Binder design notes: a three-helix minibinder against a DUF433 domain-containing protein

The target was a DUF433 domain-containing protein from the PVC group of bacteria, possibly one domain of a longer chain. The surface to be covered was mixed. Helices supplied D31, G34, L35, N38, D44 and S48, and a second helical stretch, V75 to A80, lay near the end of the chain. Loops added G14 to Q17, R26 and I27, G39 and A40, F49 and G81. Greasy patches therefore sat beside polar groups, exposed backbone and the positive charge of R26. The structures and outcomes in these notes are a model's predictions, plausible but not tested at the bench.

Target sequence: MATTAYRYLVRLPGVCQERTIVEGTRIGVHDVVGLIVNGATLEDVLRSFPDLSRAQVYECLAYYEDHRTEIDALVADQMAGPSA

The binder had 93 residues and met the target through its first and third helices.

Starting binder sequence: SRAERLRAMIERQIARAREEIAEIEADPERDEALIKHLLSSIDSMERLLGLLDKLEAAGADDEAILAIQIELYMIVYNQRQRVDEYRERRAAR

Predicted starting complex, target first:
Amino acid sequence: MATTAYRYLVRLPGVCQERTIVEGTRIGVHDVVGLIVNGATLEDVLRSFPDLSRAQVYECLAYYEDHRTEIDALVADQMAGPSA
Amino acid sequence: SRAERLRAMIERQIARAREEIAEIEADPERDEALIKHLLSSIDSMERLLGLLDKLEAAGADDEAILAIQIELYMIVYNQRQRVDEYRERRAAR
């Protein structure tokens, strides 16, 4: 399990608190996942983040499947305390 | 209900934004643009509360309510980006 296993995802020193983001953006995996877990569709995500491709969004979801505890905590923190 | 949870969520985010405005106003290096951004976000969230009330009164389905939830999430996303960057700059002084 290596951080370089993902084509579109990076962690950068000093960027977004070193959270996993889509390369070339400041959009975190947790930003994409937060929409999905709250009932948004793939098309809703693409509309909300027009700079992301489907492939990039799918890789965020794949990352989430292997990193649920990490991403669930980040989603909860983003909505100011427990939101689910 | 879904609408009740969403209303509570919007109200929480308005309160959070007001607290963050107070934090920024207390900083001697006051970031006026960020304050204006957060005030605009509060206006947007207050409009979402009004829209939610109208949708509930009209008997709107969960899809219409979901659209409000997605808009709220995007407002919060933009606020987190701006406020986090501000806090990082402040910590670096």

The first design carried L66W and Y73N, both on helix 3. In the parent sequence L66 rested on target G39, while Y73 lay against D31, G34, L35 and M79 and hydrogen-bonded to the backbone of H30 and D31. The predicted outcome for binding was a large decline, and the parent sequence stayed as it was. The model could not place the new side chains with confidence. Asparagine is much smaller than tyrosine and has no ring, which may have left the helical patch poorly filled, but the two changes were not separated.

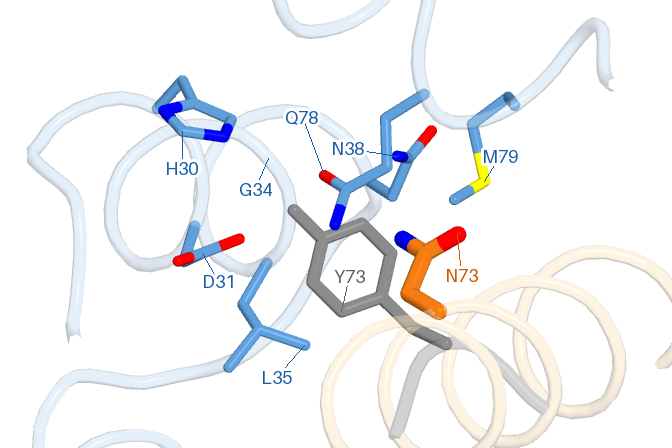
Y73N near target H30, D31, G34, L35, N38, Q78 and M79, with the old side chain gray, the new one orange and the target blue. These views use one predicted model apiece and draw its polar contacts as dashes; some don't hold up in repeat predictions, and the text doesn't count them.

The next design paired R16K on helix 1 with M74R on helix 3. R16 had hydrogen-bonded to the backbone of Q78 and touched A80; M74 had sat on S48 and F49. Compared with the parent sequence, the pair was predicted to give looser binding, and it was not kept. K16 reached the backbone of D77 and touched G81, and R74 hydrogen-bonded to S48. R74 also came near target R47, and repulsion between the two positive charges may have contributed.

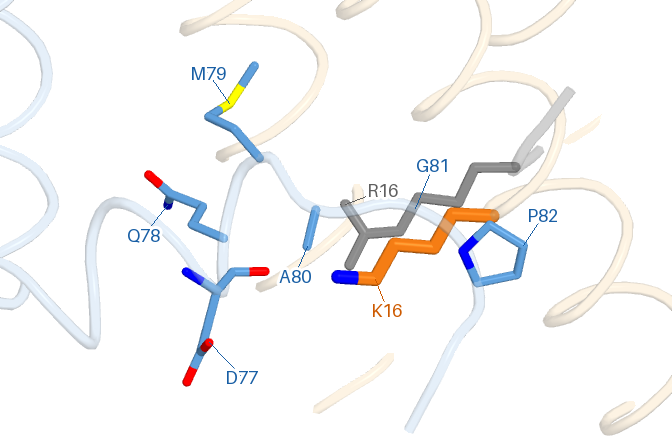
R16K near target D77, Q78, M79, A80, G81 and P82.

R2I and M74F were then made in the unchanged parent sequence. R2, on helix 1, had only grazed N38, while M74 covered S48 and F49. Once both were introduced, the predicted interaction weakened, and neither was carried forward. No reliable placement came back for either side chain, so the contacts do not explain the result.

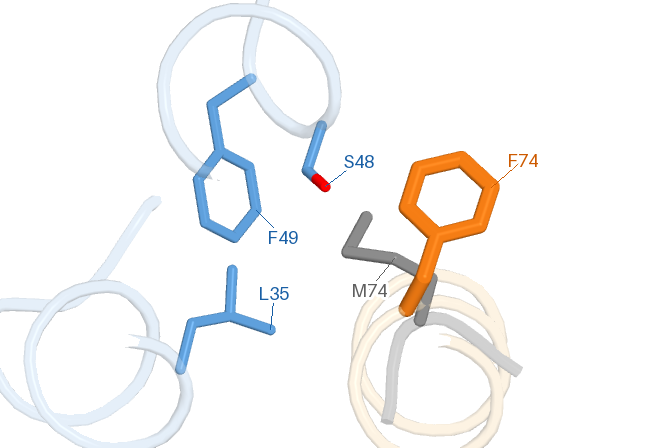
M74F near target L35, S48 and F49.

R16V was tested alone, replacing the arginine that held the Q78 backbone and touched A80. The variant was predicted to bind less strongly, and R16 was retained. V16 touched P82 instead. Valine has no polar group in its side chain, so the lost hydrogen bond is a likely reason.

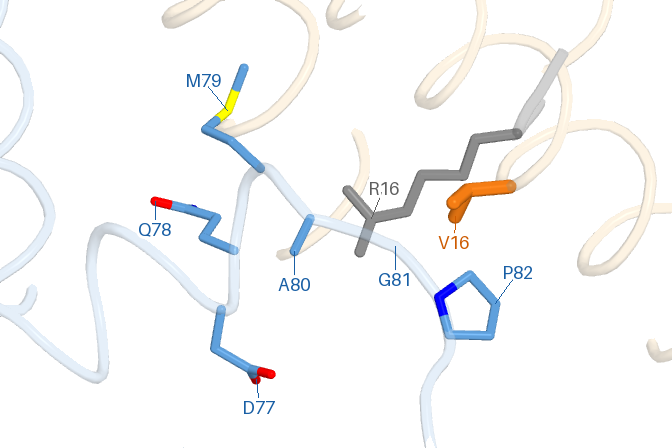
R16V near target D77, Q78, M79, A80, G81 and P82.

The following design combined R12Y on helix 1 with L72E on helix 3. R12 had lain on A80, and L72 on M79. The predicted outcome for binding was a decline, so both changes were dropped. Y12 spread over A80, G81 and P82, and R2 gained a hydrogen bond to the backbone of N38. E72, however, had no steady contact, and the bonds from Q13 to the M79 backbone and from R16 to the Q78 backbone disappeared, as did V76's contact with Q78. A charged glutamate probably suits greasy M79 poorly, though the pair was not split.

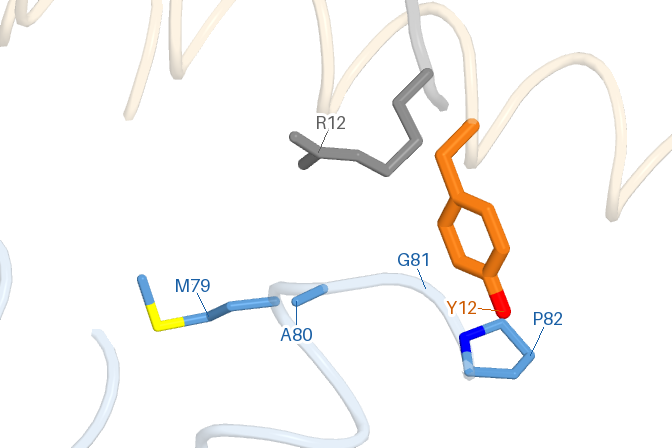
R12Y near target M79, A80, G81 and P82.

I70F and M74K came next, both on helix 3. I70 had filled a space among L35, A40 and D44, beside M74 on S48 and F49. Compared with the parent sequence, this design was predicted to bind far more loosely, and it was set aside. The model was unsure where either new side chain went. The bulkier phenylalanine may not have fitted I70's space, but M74K could equally have been responsible.

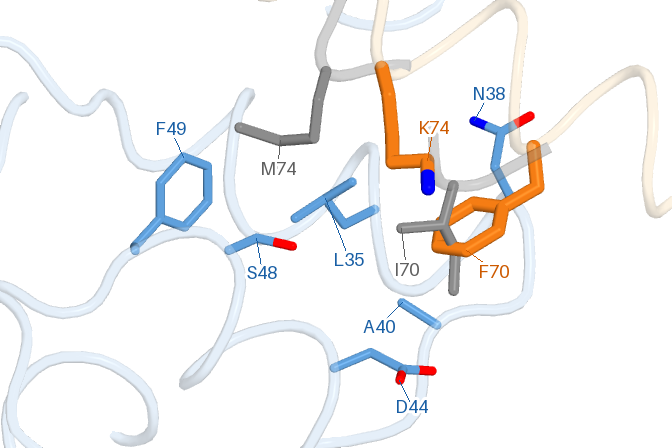
I70F and M74K near target L35, N38, A40, D44, S48 and F49.

R12F was combined with N78H. R12 touched A80, while N78, on helix 3, had no steady contact with the target. Once they were introduced, the predicted interaction strengthened greatly, and both changes entered the parent sequence. F12 covered M79, A80 and G81; R2 now hydrogen-bonded to the backbone of N38, and Q13 to that of Q78. H78 still touched nothing steadily. A nonpolar aromatic ring plausibly suits this patch better than a charged arginine, although N78H was not tested apart.

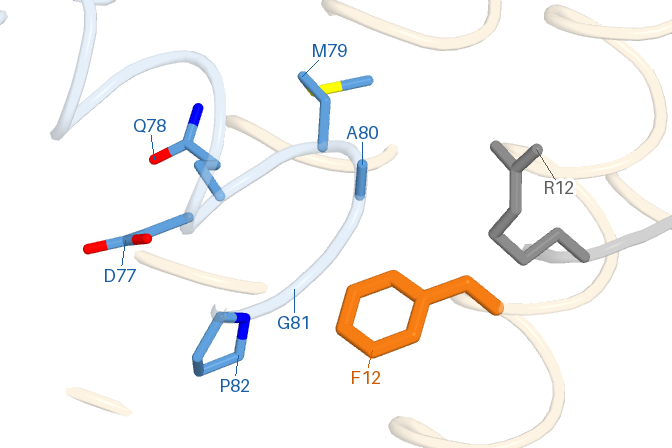
R12F near target D77, Q78, M79, A80, G81 and P82.

In the updated parent sequence, R2Y and Y77E were made together. R2 held the backbone of N38, and Y77, on helix 3, lay against I27, D31 and F49. The variant was predicted to bind much less strongly, and neither change was kept. Neither new side chain was placed with confidence. Glutamate would bring negative charge close to D31 and lose the ring beside F49, a possible reason that still leaves R2Y's share unknown.

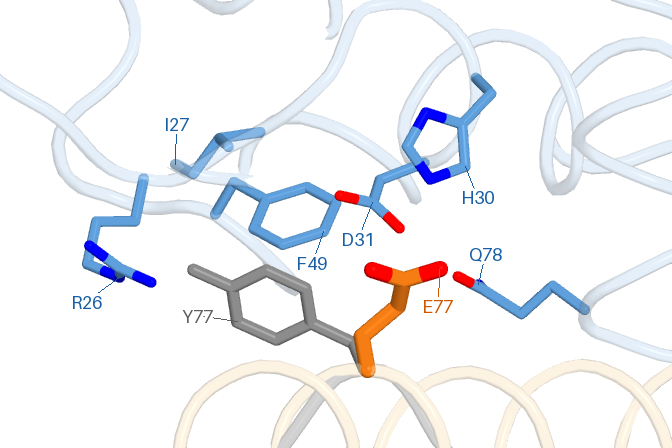
Y77E near target R26, I27, H30, D31, F49 and Q78, with the variant laid onto the earlier design's pose.

D84R was a single change on helix 3, where D84 had made only slight contact with Q17 and R26. The predicted outcome for binding was a large decline, and D84 stayed. R84 came close to target R19, and elsewhere F12 lost M79, Q13 lost the Q78 backbone and Y77 lost I27. Repulsion between positive charges is the likely reason.

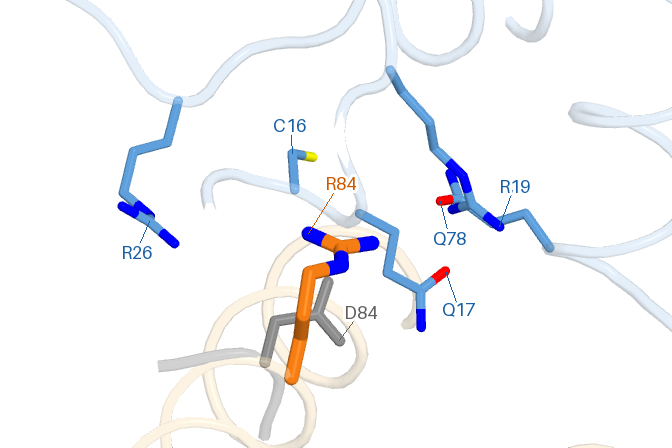
D84R near target C16, Q17, R19, R26 and Q78.

F12I, also made alone, replaced the ring lying over M79, A80 and G81. Compared with the parent sequence, it was predicted to give looser binding, and F12 was kept. I12 touched only G81. Q13 and R16 gained hydrogen bonds to the backbone of A80, and R16 reached P82, but R2 and Q13 lost their bonds to the backbone of N38 and Q78, and Q69 no longer touched N38. The smaller side chain probably covered too little of the patch.

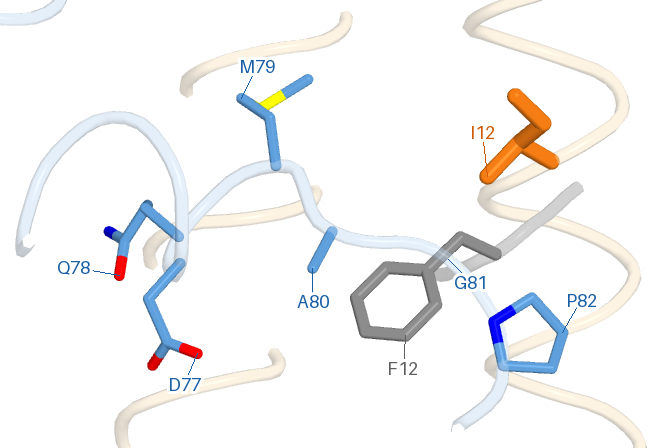
F12I near target D77, Q78, M79, A80, G81 and P82.

V76H and Y77K changed two neighbors on helix 3. V76 had rested on Q78 and M79, and Y77 on I27, D31 and F49. Once they were introduced, the predicted interaction weakened greatly, and the parent sequence was left alone. Neither side chain had a dependable placement. Both changes put more polar groups against partly greasy surface, which may have hurt, but their effects cannot be told apart.

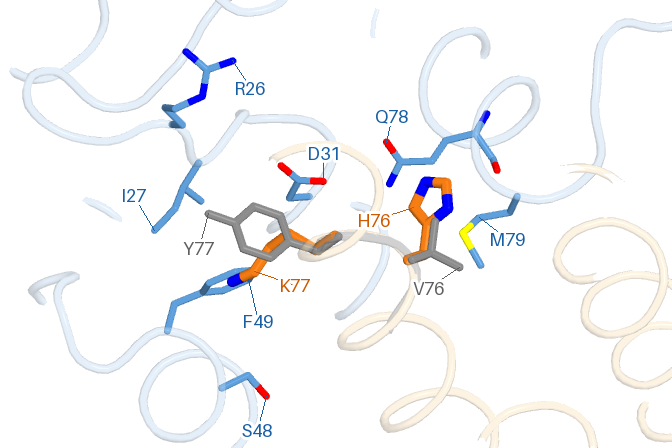
Y77K and V76H near target R26, I27, D31, S48, F49, Q78 and M79, with the variant laid onto the earlier design's pose.

Q69I was made alone on helix 3, where Q69 both touched N38 and hydrogen-bonded to it. The variant was predicted to bind more strongly, and I69 joined the parent sequence. I69 still lay against N38, without the hydrogen bond. Perhaps the nonpolar side chain paid less for leaving water than the glutamine had, though the contacts alone do not show this.

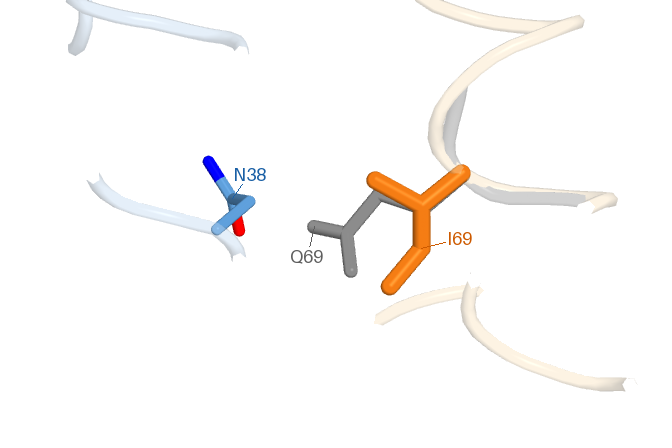
Q69I near target N38.

L51E lay on helix 2, where L51 had no steady contact with the target. The predicted outcome for binding was essentially no change, and L51 was retained. E51 touched nothing on the target either, which fits a position away from the interface.

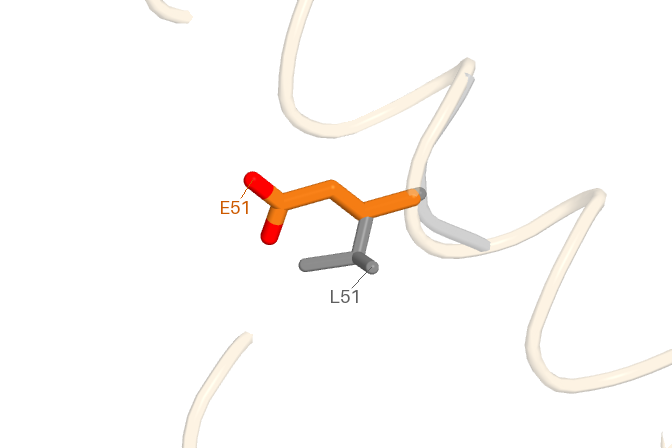
L51E, with no target residue close enough to be drawn.

R16K returned, this time with I69P. R16 had hydrogen-bonded to the backbone of Q78, and I69 had covered N38. Compared with the parent sequence, the pair was predicted to bind far more loosely, and both residues stayed as they were. K16 only brushed D77 and Q78. P69 kept N38, and Y73 regained D31 and the H30 backbone, but L66 lost G39, while I70 gave up L35 and D44 for G39. Proline tends to disrupt helices, which may explain the shifts on helix 3.

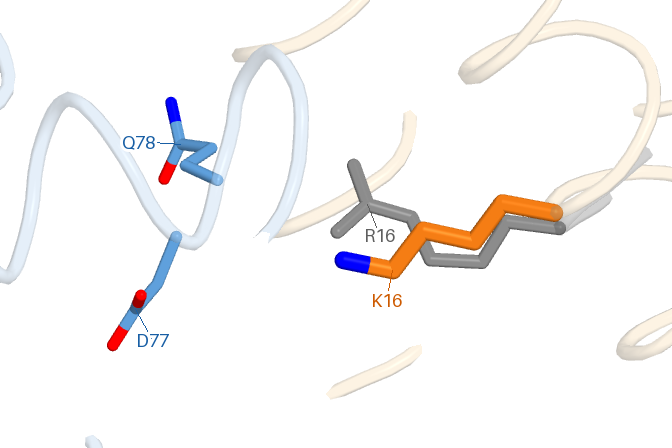
R16K near target D77 and Q78.

M45L on helix 2 was combined with Y77F on helix 3. M45 had no steady target contact, and Y77 lay on I27, D31 and F49. Once both were introduced, the predicted interaction strengthened, and both were carried forward. L45 remained out of contact, and F77 touched the same three residues as before. The tyrosine's hydroxyl was evidently not needed for those contacts, but they do not explain the gain.

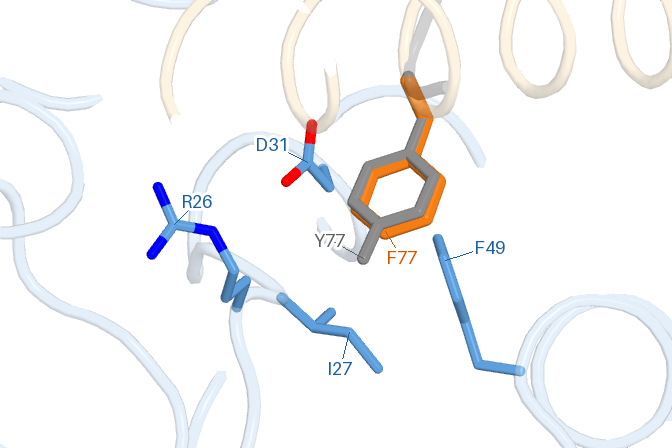
Y77F near target R26, I27, D31 and F49.

F12L and M74F were then tried together, replacing the ring over M79, A80 and G81 and the methionine on S48 and F49. The variant was predicted to bind much less strongly, and the parent sequence kept both residues. L12 held only A80, and F74 scarcely met S48. Y73 also lost N38, and R80 lost Q78. Leucine has no aromatic ring and probably covered less of the patch, but M74F may have done as much harm.

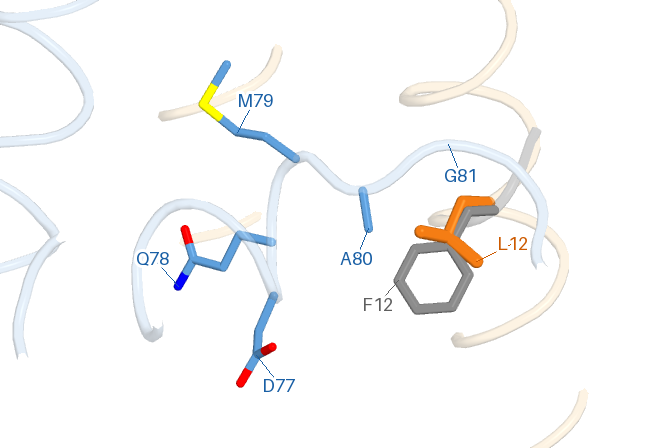
F12L near target D77, Q78, M79, A80 and G81.

F12E and M74S changed the same two positions, which still contacted M79, A80 and G81, and S48 and F49. The predicted outcome for binding was a large decline, and neither was kept. No confident placement emerged for E12 or S74. A charged side chain at 12 and a small polar one at 74 both give up greasy surface, a likely but unseparated cause.

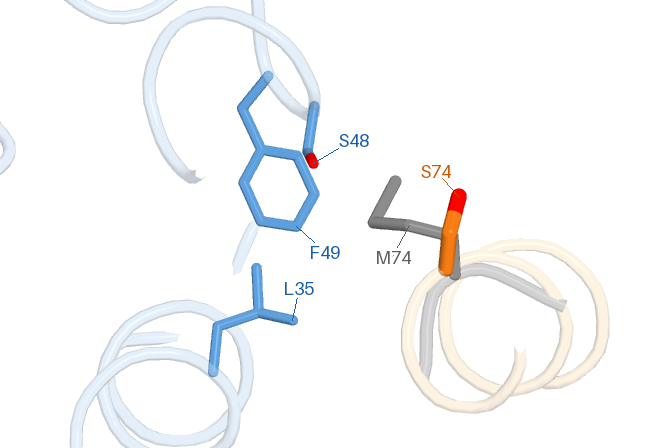
M74S near target L35, S48 and F49, with the variant laid onto the earlier design's pose.

The best design overall was therefore the parent sequence carrying R12F, N78H, Q69I, M45L and Y77F, predicted to bind far better than the starting binder.

Final binder sequence: SRAERLRAMIEFQIARAREEIAEIEADPERDEALIKHLLSSIDSLERLLGLLDKLEAAGADDEAILAIIIELYMIVFHQRQRVDEYRERRAAR

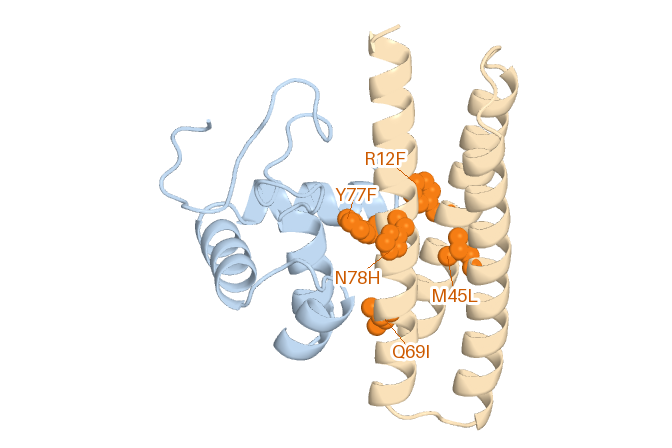
The whole final complex, target pale blue and binder pale orange, with the side chains that differ from the start shown as orange spheres.

For this target, the predictions favor a mostly nonpolar face on helix 3, supported by helix 1. Position 12 favors phenylalanine over M79, A80 and G81: isoleucine alone was worse, while leucine, glutamate and tyrosine fared badly only in company with other changes. Position 16 favors arginine, whose side chain holds the Q78 backbone; valine alone was worse, and lysine failed in two pairs. Position 69 favors isoleucine against N38. Position 77 seems to want an aromatic ring beside I27, D31 and F49, with phenylalanine the present choice, and charge there looks risky. Methionine at 74, over S48 and F49, outlasted every replacement, though each came with another change. I70, Y73, L72 and V76 also carry contacts, but were altered only in pairs. Near R26 and R19, added positive charge is best avoided, as D84R showed by itself. E85 and E88 form salt bridges with R26 in the final model; they were never varied, so keeping them is a sensible expectation rather than a tested lesson.